Side-chain swaps in a minibinder against a Capnocytophaga protein

The target was the gliding motility-associated C-terminal domain protein from Capnocytophaga.

Target sequence: MSDAPLCESVRDLNIEYYPPVKITNTSISNDLNLLKVKVEGGKERYTVYFCSAQYHTAEEAKSHYVQKVEDVKAGDEVTYFVQKTDYEEENPDTGKVEKKIRVYVEDSKGELKEENGGKEACGHSVFLYKEFVDVVIPNYFTPNGDGQYDTWAPLNLASYPNAETVIYDRYGRKIATLNNKEEWDGTYGGEALPTGDYWFILRLNEPDDNRTFKGHFTLYR

Starting minibinder: MLRDVKWYFEVVPLENGKQHVFIRLYNSDQELLETLSFTAPADTSDFEEMDLAEEAVEEAKRKDQ

All structures and binding changes described here were predicted by computer, and none was measured.

1. The first mutant carried W7T, in the binder's first strand, where the tryptophan only grazed target H216. Computed binding was essentially unchanged, and the starting sequence remained the working design. The threonine made no lasting contact and the binder settled somewhat differently, suggesting that the large ring had contributed little.

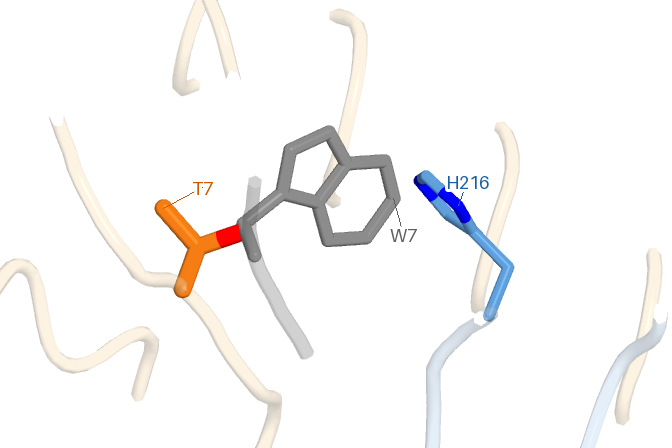
W7T beside target H216, with the old side chain in gray, the new one in orange and target residues in blue. The close-ups each come from a single predicted structure, whose polar contacts are dashed; the text follows the consensus of the predictions, so the two can differ.

2. H20M + E49K replaced a second-strand histidine that rested against target V69 and a helix glutamate that formed a salt bridge with target K214. The mutant was a poorer predicted binder and was dropped. It could not be placed reliably on the target, so its contacts are unknown. A lysine facing K214 would plausibly turn attraction into repulsion, although H20M may have shared the blame.

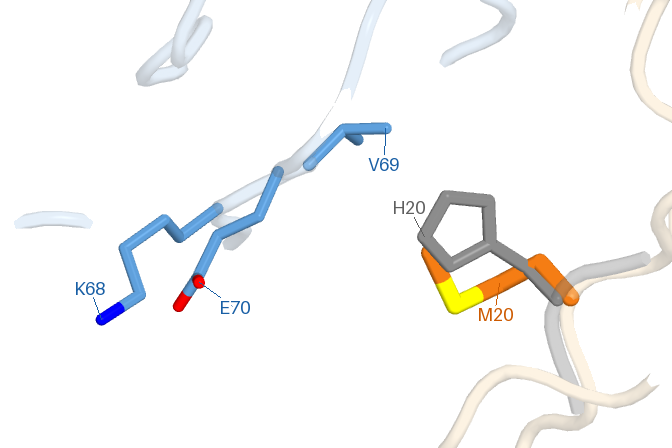
H20M laid onto the earlier pose, near target K68, V69 and E70.

3. M1R + R3K + K18L altered two residues in the binder's opening loop and one in its second strand. Only R3 had reached the target, brushing H216. Computed binding held level, and the working design stood. None of the new residues engaged the target, which probably explains the indifference.

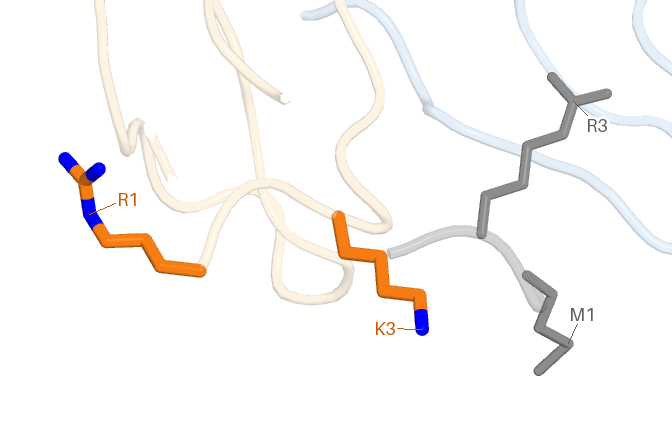
R3K and M1R, with the old binder laid onto the new pose and no target residue close enough to draw.

4. E10I exchanged a first-strand glutamate that lay against target F213. Computed binding went up, and the mutant became the working design. The isoleucine touched target F81 and R211 as well as F213. As the binder repositioned, its F22 met target F81, its H20 left target V69, and its E15 approached the similarly charged target E77. A branched hydrocarbon probably suited these aromatic neighbours better than a carboxylate, which is costly to shield from water.

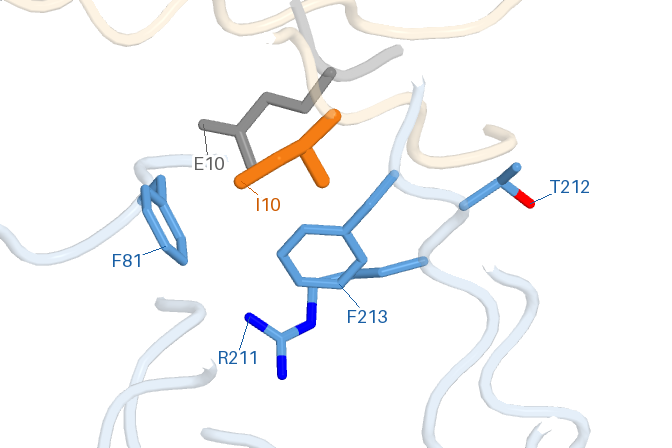
E10I among target F81, R211, T212 and F213.

5. In K6H + E49D, the first-strand lysine had leaned on target N139, and the helix glutamate had paired with target K214. This was a better predicted binder, and both swaps were carried forward. H6 still lay against N139, and D49 preserved the salt bridge. Shorter side chains may have held the same partners with less loss of freedom, but the contacts revealed no clear cause.

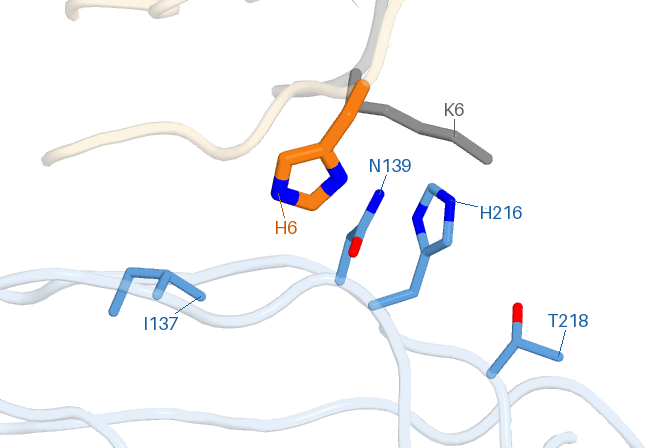
K6H with target I137, N139, H216 and T218.

6. P13E + K18Q removed a first-strand proline in contact with target N210 and a second-strand lysine that by then formed a salt bridge with target D71. Computed binding hardly moved, and neither swap was kept. E13 only skimmed N210, and Q18 lost the bridge. New contacts may have compensated: binder H20 hydrogen-bonded to target T79, binder D46 paired with target R203, and binder F47 met target Y168.

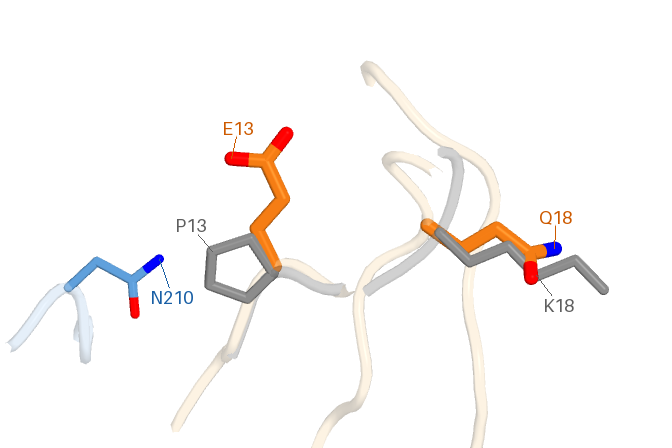
P13E and K18Q with target N210, the old binder laid onto the new pose.

7. I10F + H20Q changed the isoleucine seated against target R211 and F213, and the histidine, which was again beside target V69. Computed binding went down sharply, and the working design was retained. F10 touched target F81, R211 and F213, whereas Q20 made only glancing contact with target T79, and binder V11 lost contact with target K214. The bulkier ring may have crowded the neighbouring strands, but its effect could not be separated from the loss of the histidine.

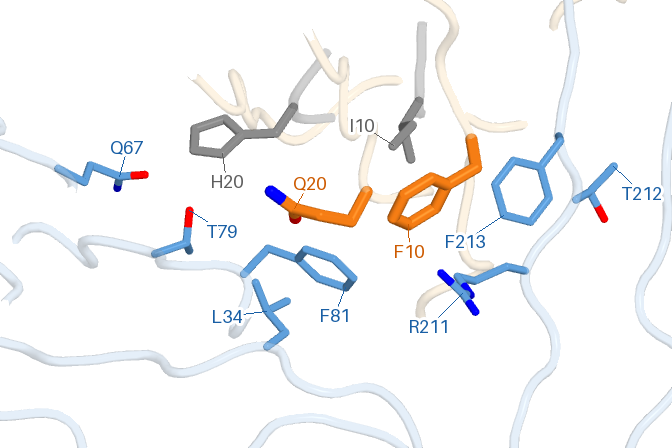
I10F and H20Q with target L34, Q67, T79, F81 and R211 to F213.

8. V12T + Y26F + M50Y involved a first-strand valine touching target T79, a second-strand tyrosine with no regular partner, and a helix methionine lying on target W199 and I201. The result was a better predicted binder, which became the working design. Y50 spread across target W199, K214 and G215 and hydrogen-bonded to the backbone of target F200. T12 met target F81, while F26 stayed out of contact. Binder H20 also gained a hydrogen bond to target Q67, though binder E15 neared the acidic target D76. The tyrosine's combination of ring and hydroxyl was a plausible source of the gain, but it was not tested alone.

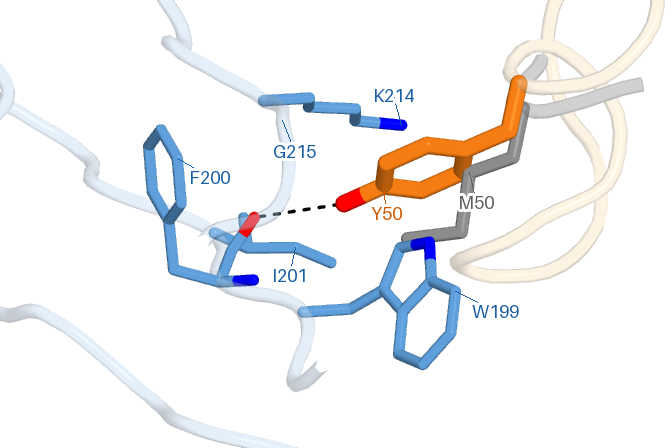
M50Y with target W199, F200, I201, K214 and G215.

9. Y8F + F9Y + F22E changed three aromatic residues. In the first strand, Y8 lay against target I137 and F213, and F9 both touched target K214 and shared a backbone hydrogen bond with it. In the second, F22 contacted target V66 and Q83. Computed binding rose, and all three swaps entered the working design. F8 and Y9 kept their predecessors' partners, while E22 had none. The binder shifted, bringing its loop residue F47 onto target W199 and I201 and its R24 near the likewise positive target R211. Binder T12 left target F81, H20 lost its hydrogen bond, and E15 moved away from target D76. The gain may have come from this reseating on a hydrophobic patch, though no single swap could be credited.

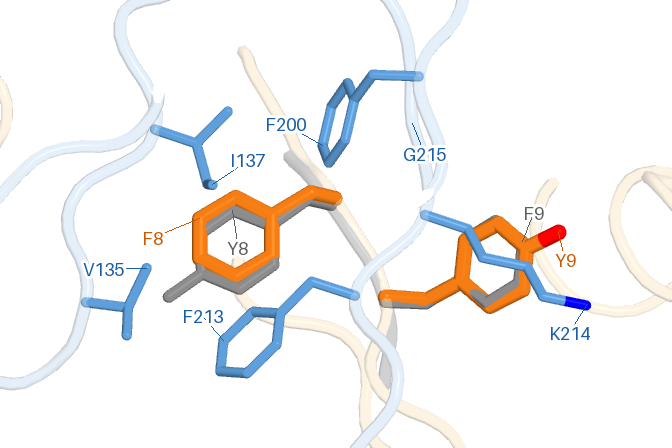
Y8F and F9Y with target V135, I137, F200 and F213 to G215.

10. S45G removed a serine from the binder loop preceding the helix, where it lightly touched target K214. The mutant was neither a better nor a poorer predicted binder and was not adopted. Glycine kept the same faint contact, so the hydroxyl appeared dispensable.

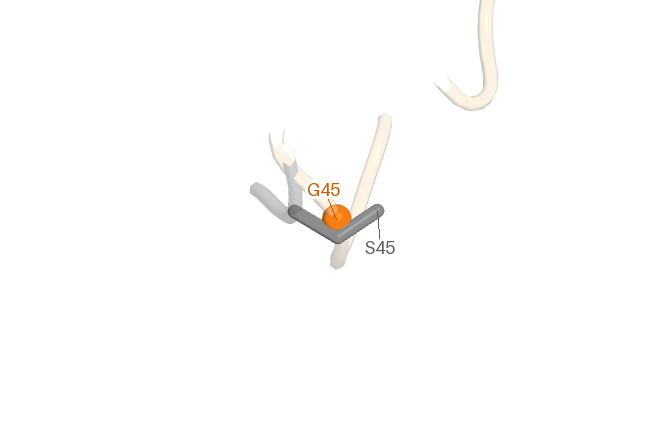
S45G, with no target residue close enough to draw.

11. Q30G shortened a binder loop residue that just reached target N139. Computed binding stayed about where it was, as did the working design. The glycine no longer touched the target, implying that this peripheral contact was worth little.

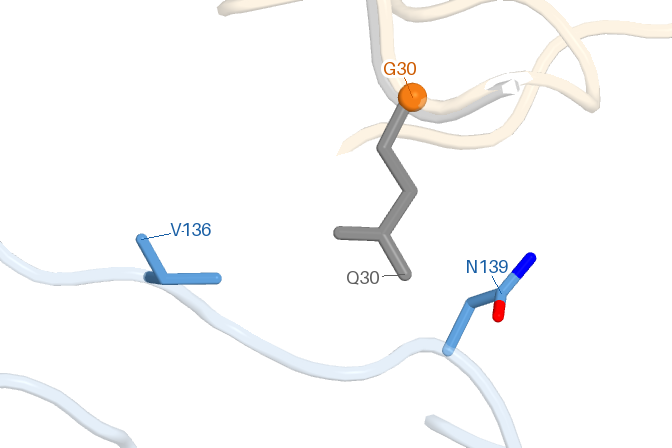
Q30G near target V136 and N139.

12. V5A + Q30G combined the same removal of the glutamine near target N139 with a swap at an opening-loop valine that had no persistent contact. Again computed binding showed no real change, and the mutant was set aside. Neither A5 nor G30 engaged the target, consistent with both lying outside the core of the interface.

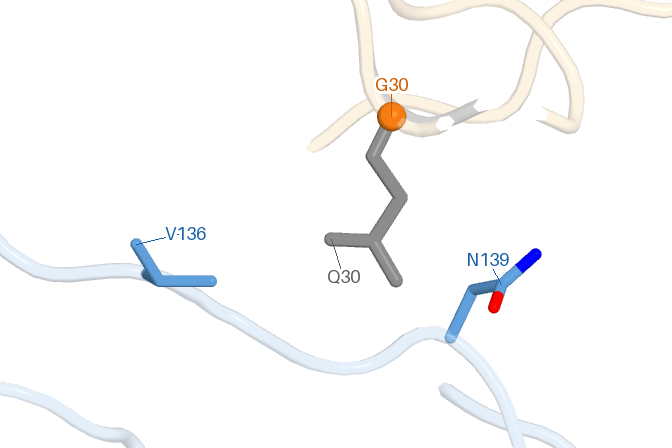
Q30G in the double mutant, near target V136 and N139.

13. H6P + D46E + F47Y altered the first strand and the loop before the helix. H6 had hydrogen-bonded to target N139. D46 had hydrogen-bonded to target Y168, touched target I201 and made a backbone hydrogen bond with target K214, while F47 had nestled among target Y168, W199, F200, I201 and K214. This was a much poorer predicted binder and was discarded. P6 touched N139 without the hydrogen bond, E46 only brushed I201 and K214, and Y47 lost the patch altogether. The binder moved, and its V11 lost contact with target T212. Disruption of the loop probably mattered, although proline, lacking a backbone NH, could also have disturbed the strand.

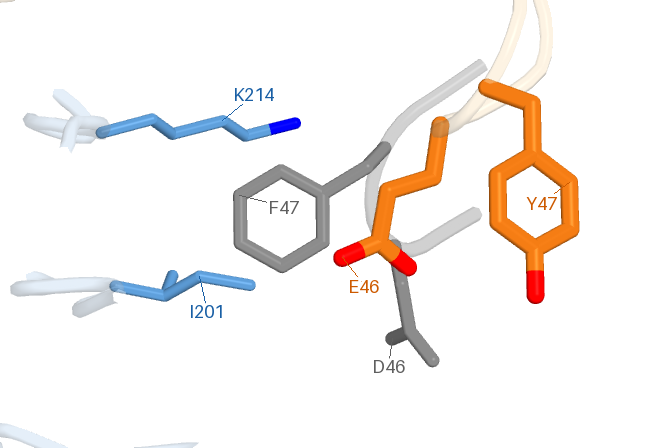
F47Y and D46E with target I201 and K214, the old binder laid onto the new pose.

14. Y9D + S45Y + F47M replaced the tyrosine lying along target K214, the serine at the fringe of that lysine, and the phenylalanine in the patch around target W199. Computed binding fell steeply, so the working design stood. D9 retained the backbone hydrogen bond but not the side-chain contact, and M47 scarcely reached W199. In the altered pose, binder Y45 met K214 and binder Q30 met target N139, but binder V11 left target T212 and binder D46 lost its bond to target Y168. The new contacts apparently could not make up for two lost aromatic rings.

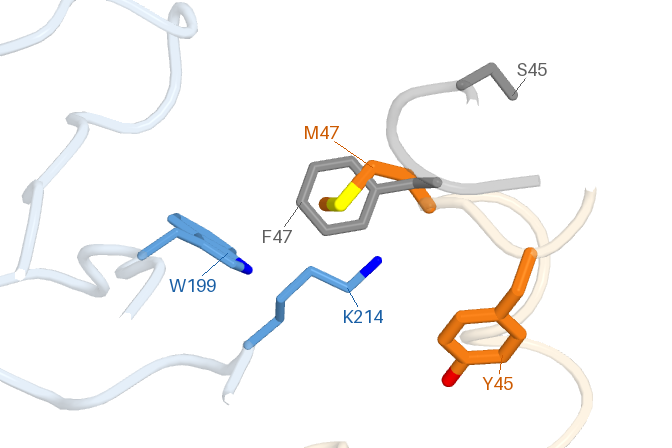
F47M and S45Y with target W199 and K214, the old binder laid onto the new pose.

15. Y9M + I10E + D49E changed the tyrosine and aspartate that both contacted target K214, and the isoleucine against target R211 and F213. The mutant was a far poorer predicted binder and was not retained. M9 kept the contacts with K214, E49 kept the salt bridge, and E10 added one to R211. The binder shifted, its V11 meeting K214 and its D46 trading the bond to target Y168 for a bridge to K214. Binder R24 moved away from R211 and lost its bridge to target D134. In agreement with the fourth mutant, hydrophobic contact at position 10 seemed more valuable than charge, though the other swaps may have contributed.

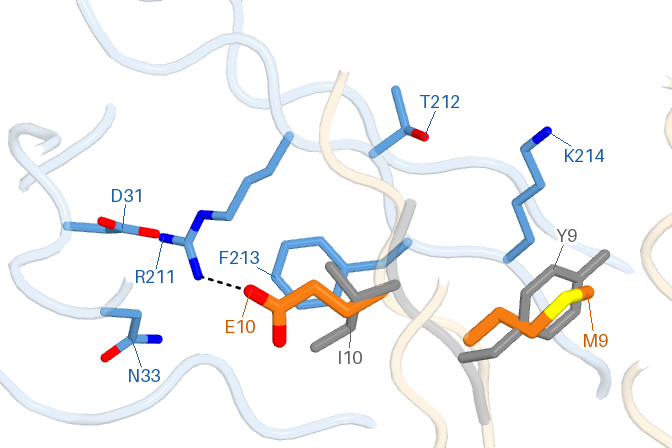
I10E and Y9M with target D31, N33 and R211 to K214, the old binder laid onto the new pose.

16. T12I + F47Y exchanged a threonine in marginal contact with target N210 and R211, and the phenylalanine set among target Y168, W199, F200, I201 and K214. Computed binding went down, and the working design was kept. I12 lay against R211, but Y47 left the patch and merely grazed target G172. Binder D46 lost both hydrogen bonds while gaining a salt bridge to K214, and binder V11 moved its contact from target T212 to K214. Tyrosine had now vacated this site twice, suggesting that its hydroxyl was hard to accommodate, although F47Y was never tried alone.

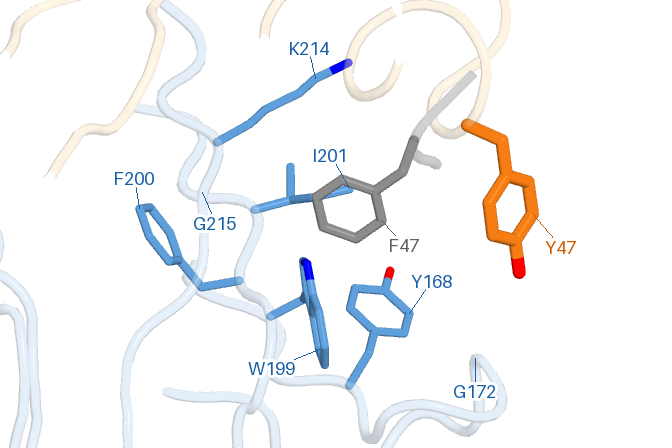
F47Y with target Y168, G172, W199 to I201, K214 and G215.

The best design was the ninth mutant, a far better predicted binder than the start, with a confidently modelled interface. It carried K6H + Y8F + F9Y + E10I + V12T + F22E + Y26F + E49D + M50Y.

Final sequence: MLRDVHWFYIVTPLENGKQHVEIRLFNSDQELLETLSFTAPADTSDFEDYDLAEEAVEEAKRKDQ

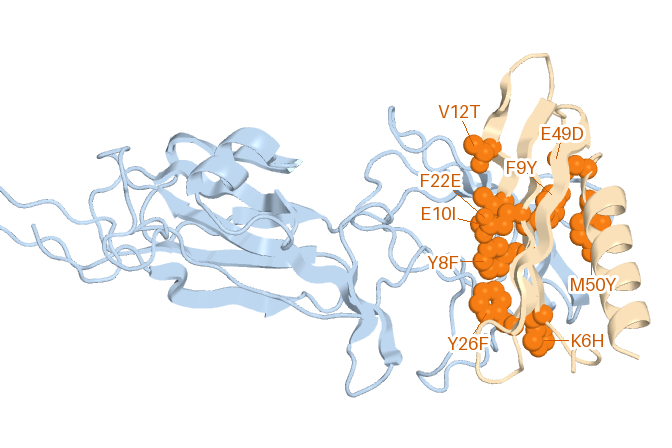
The final complex, with the target in pale blue, the binder in pale orange and side chains that differ from the start as orange spheres.

The predictions favored a binder whose first strand paired with the target's, through backbone hydrogen bonds from binder positions 9 and 11 to target K214 and T212. Along that strand, they favored an aromatic ring at 8 against target I137 and F213, another at 9 along K214, and isoleucine at 10 against target R211 and F213, the only gain traced to a single swap. Binder H6, hydrogen-bonded to target N139, and R24, paired with target D134, supplied polar contacts.

The second anchor was the loop and the start of the helix. Here the preferred residues were phenylalanine at 47 in the target patch of Y168, W199, F200 and I201, aspartate at 46 bonded to Y168, and aspartate at 49 paired with K214. Tyrosine at 50 accompanied a gain, although it finally rested against target H216. Binder positions 1, 3, 5, 7, 18, 30 and 45 tolerated at least one swap. On the evidence of mostly combined swaps, the predictions argued against tyrosine or methionine at 47, glutamate or phenylalanine at 10, lysine at 49, proline at 6 and loss of the ring at 9, and against trading hydrophobic contact for extra salt bridges.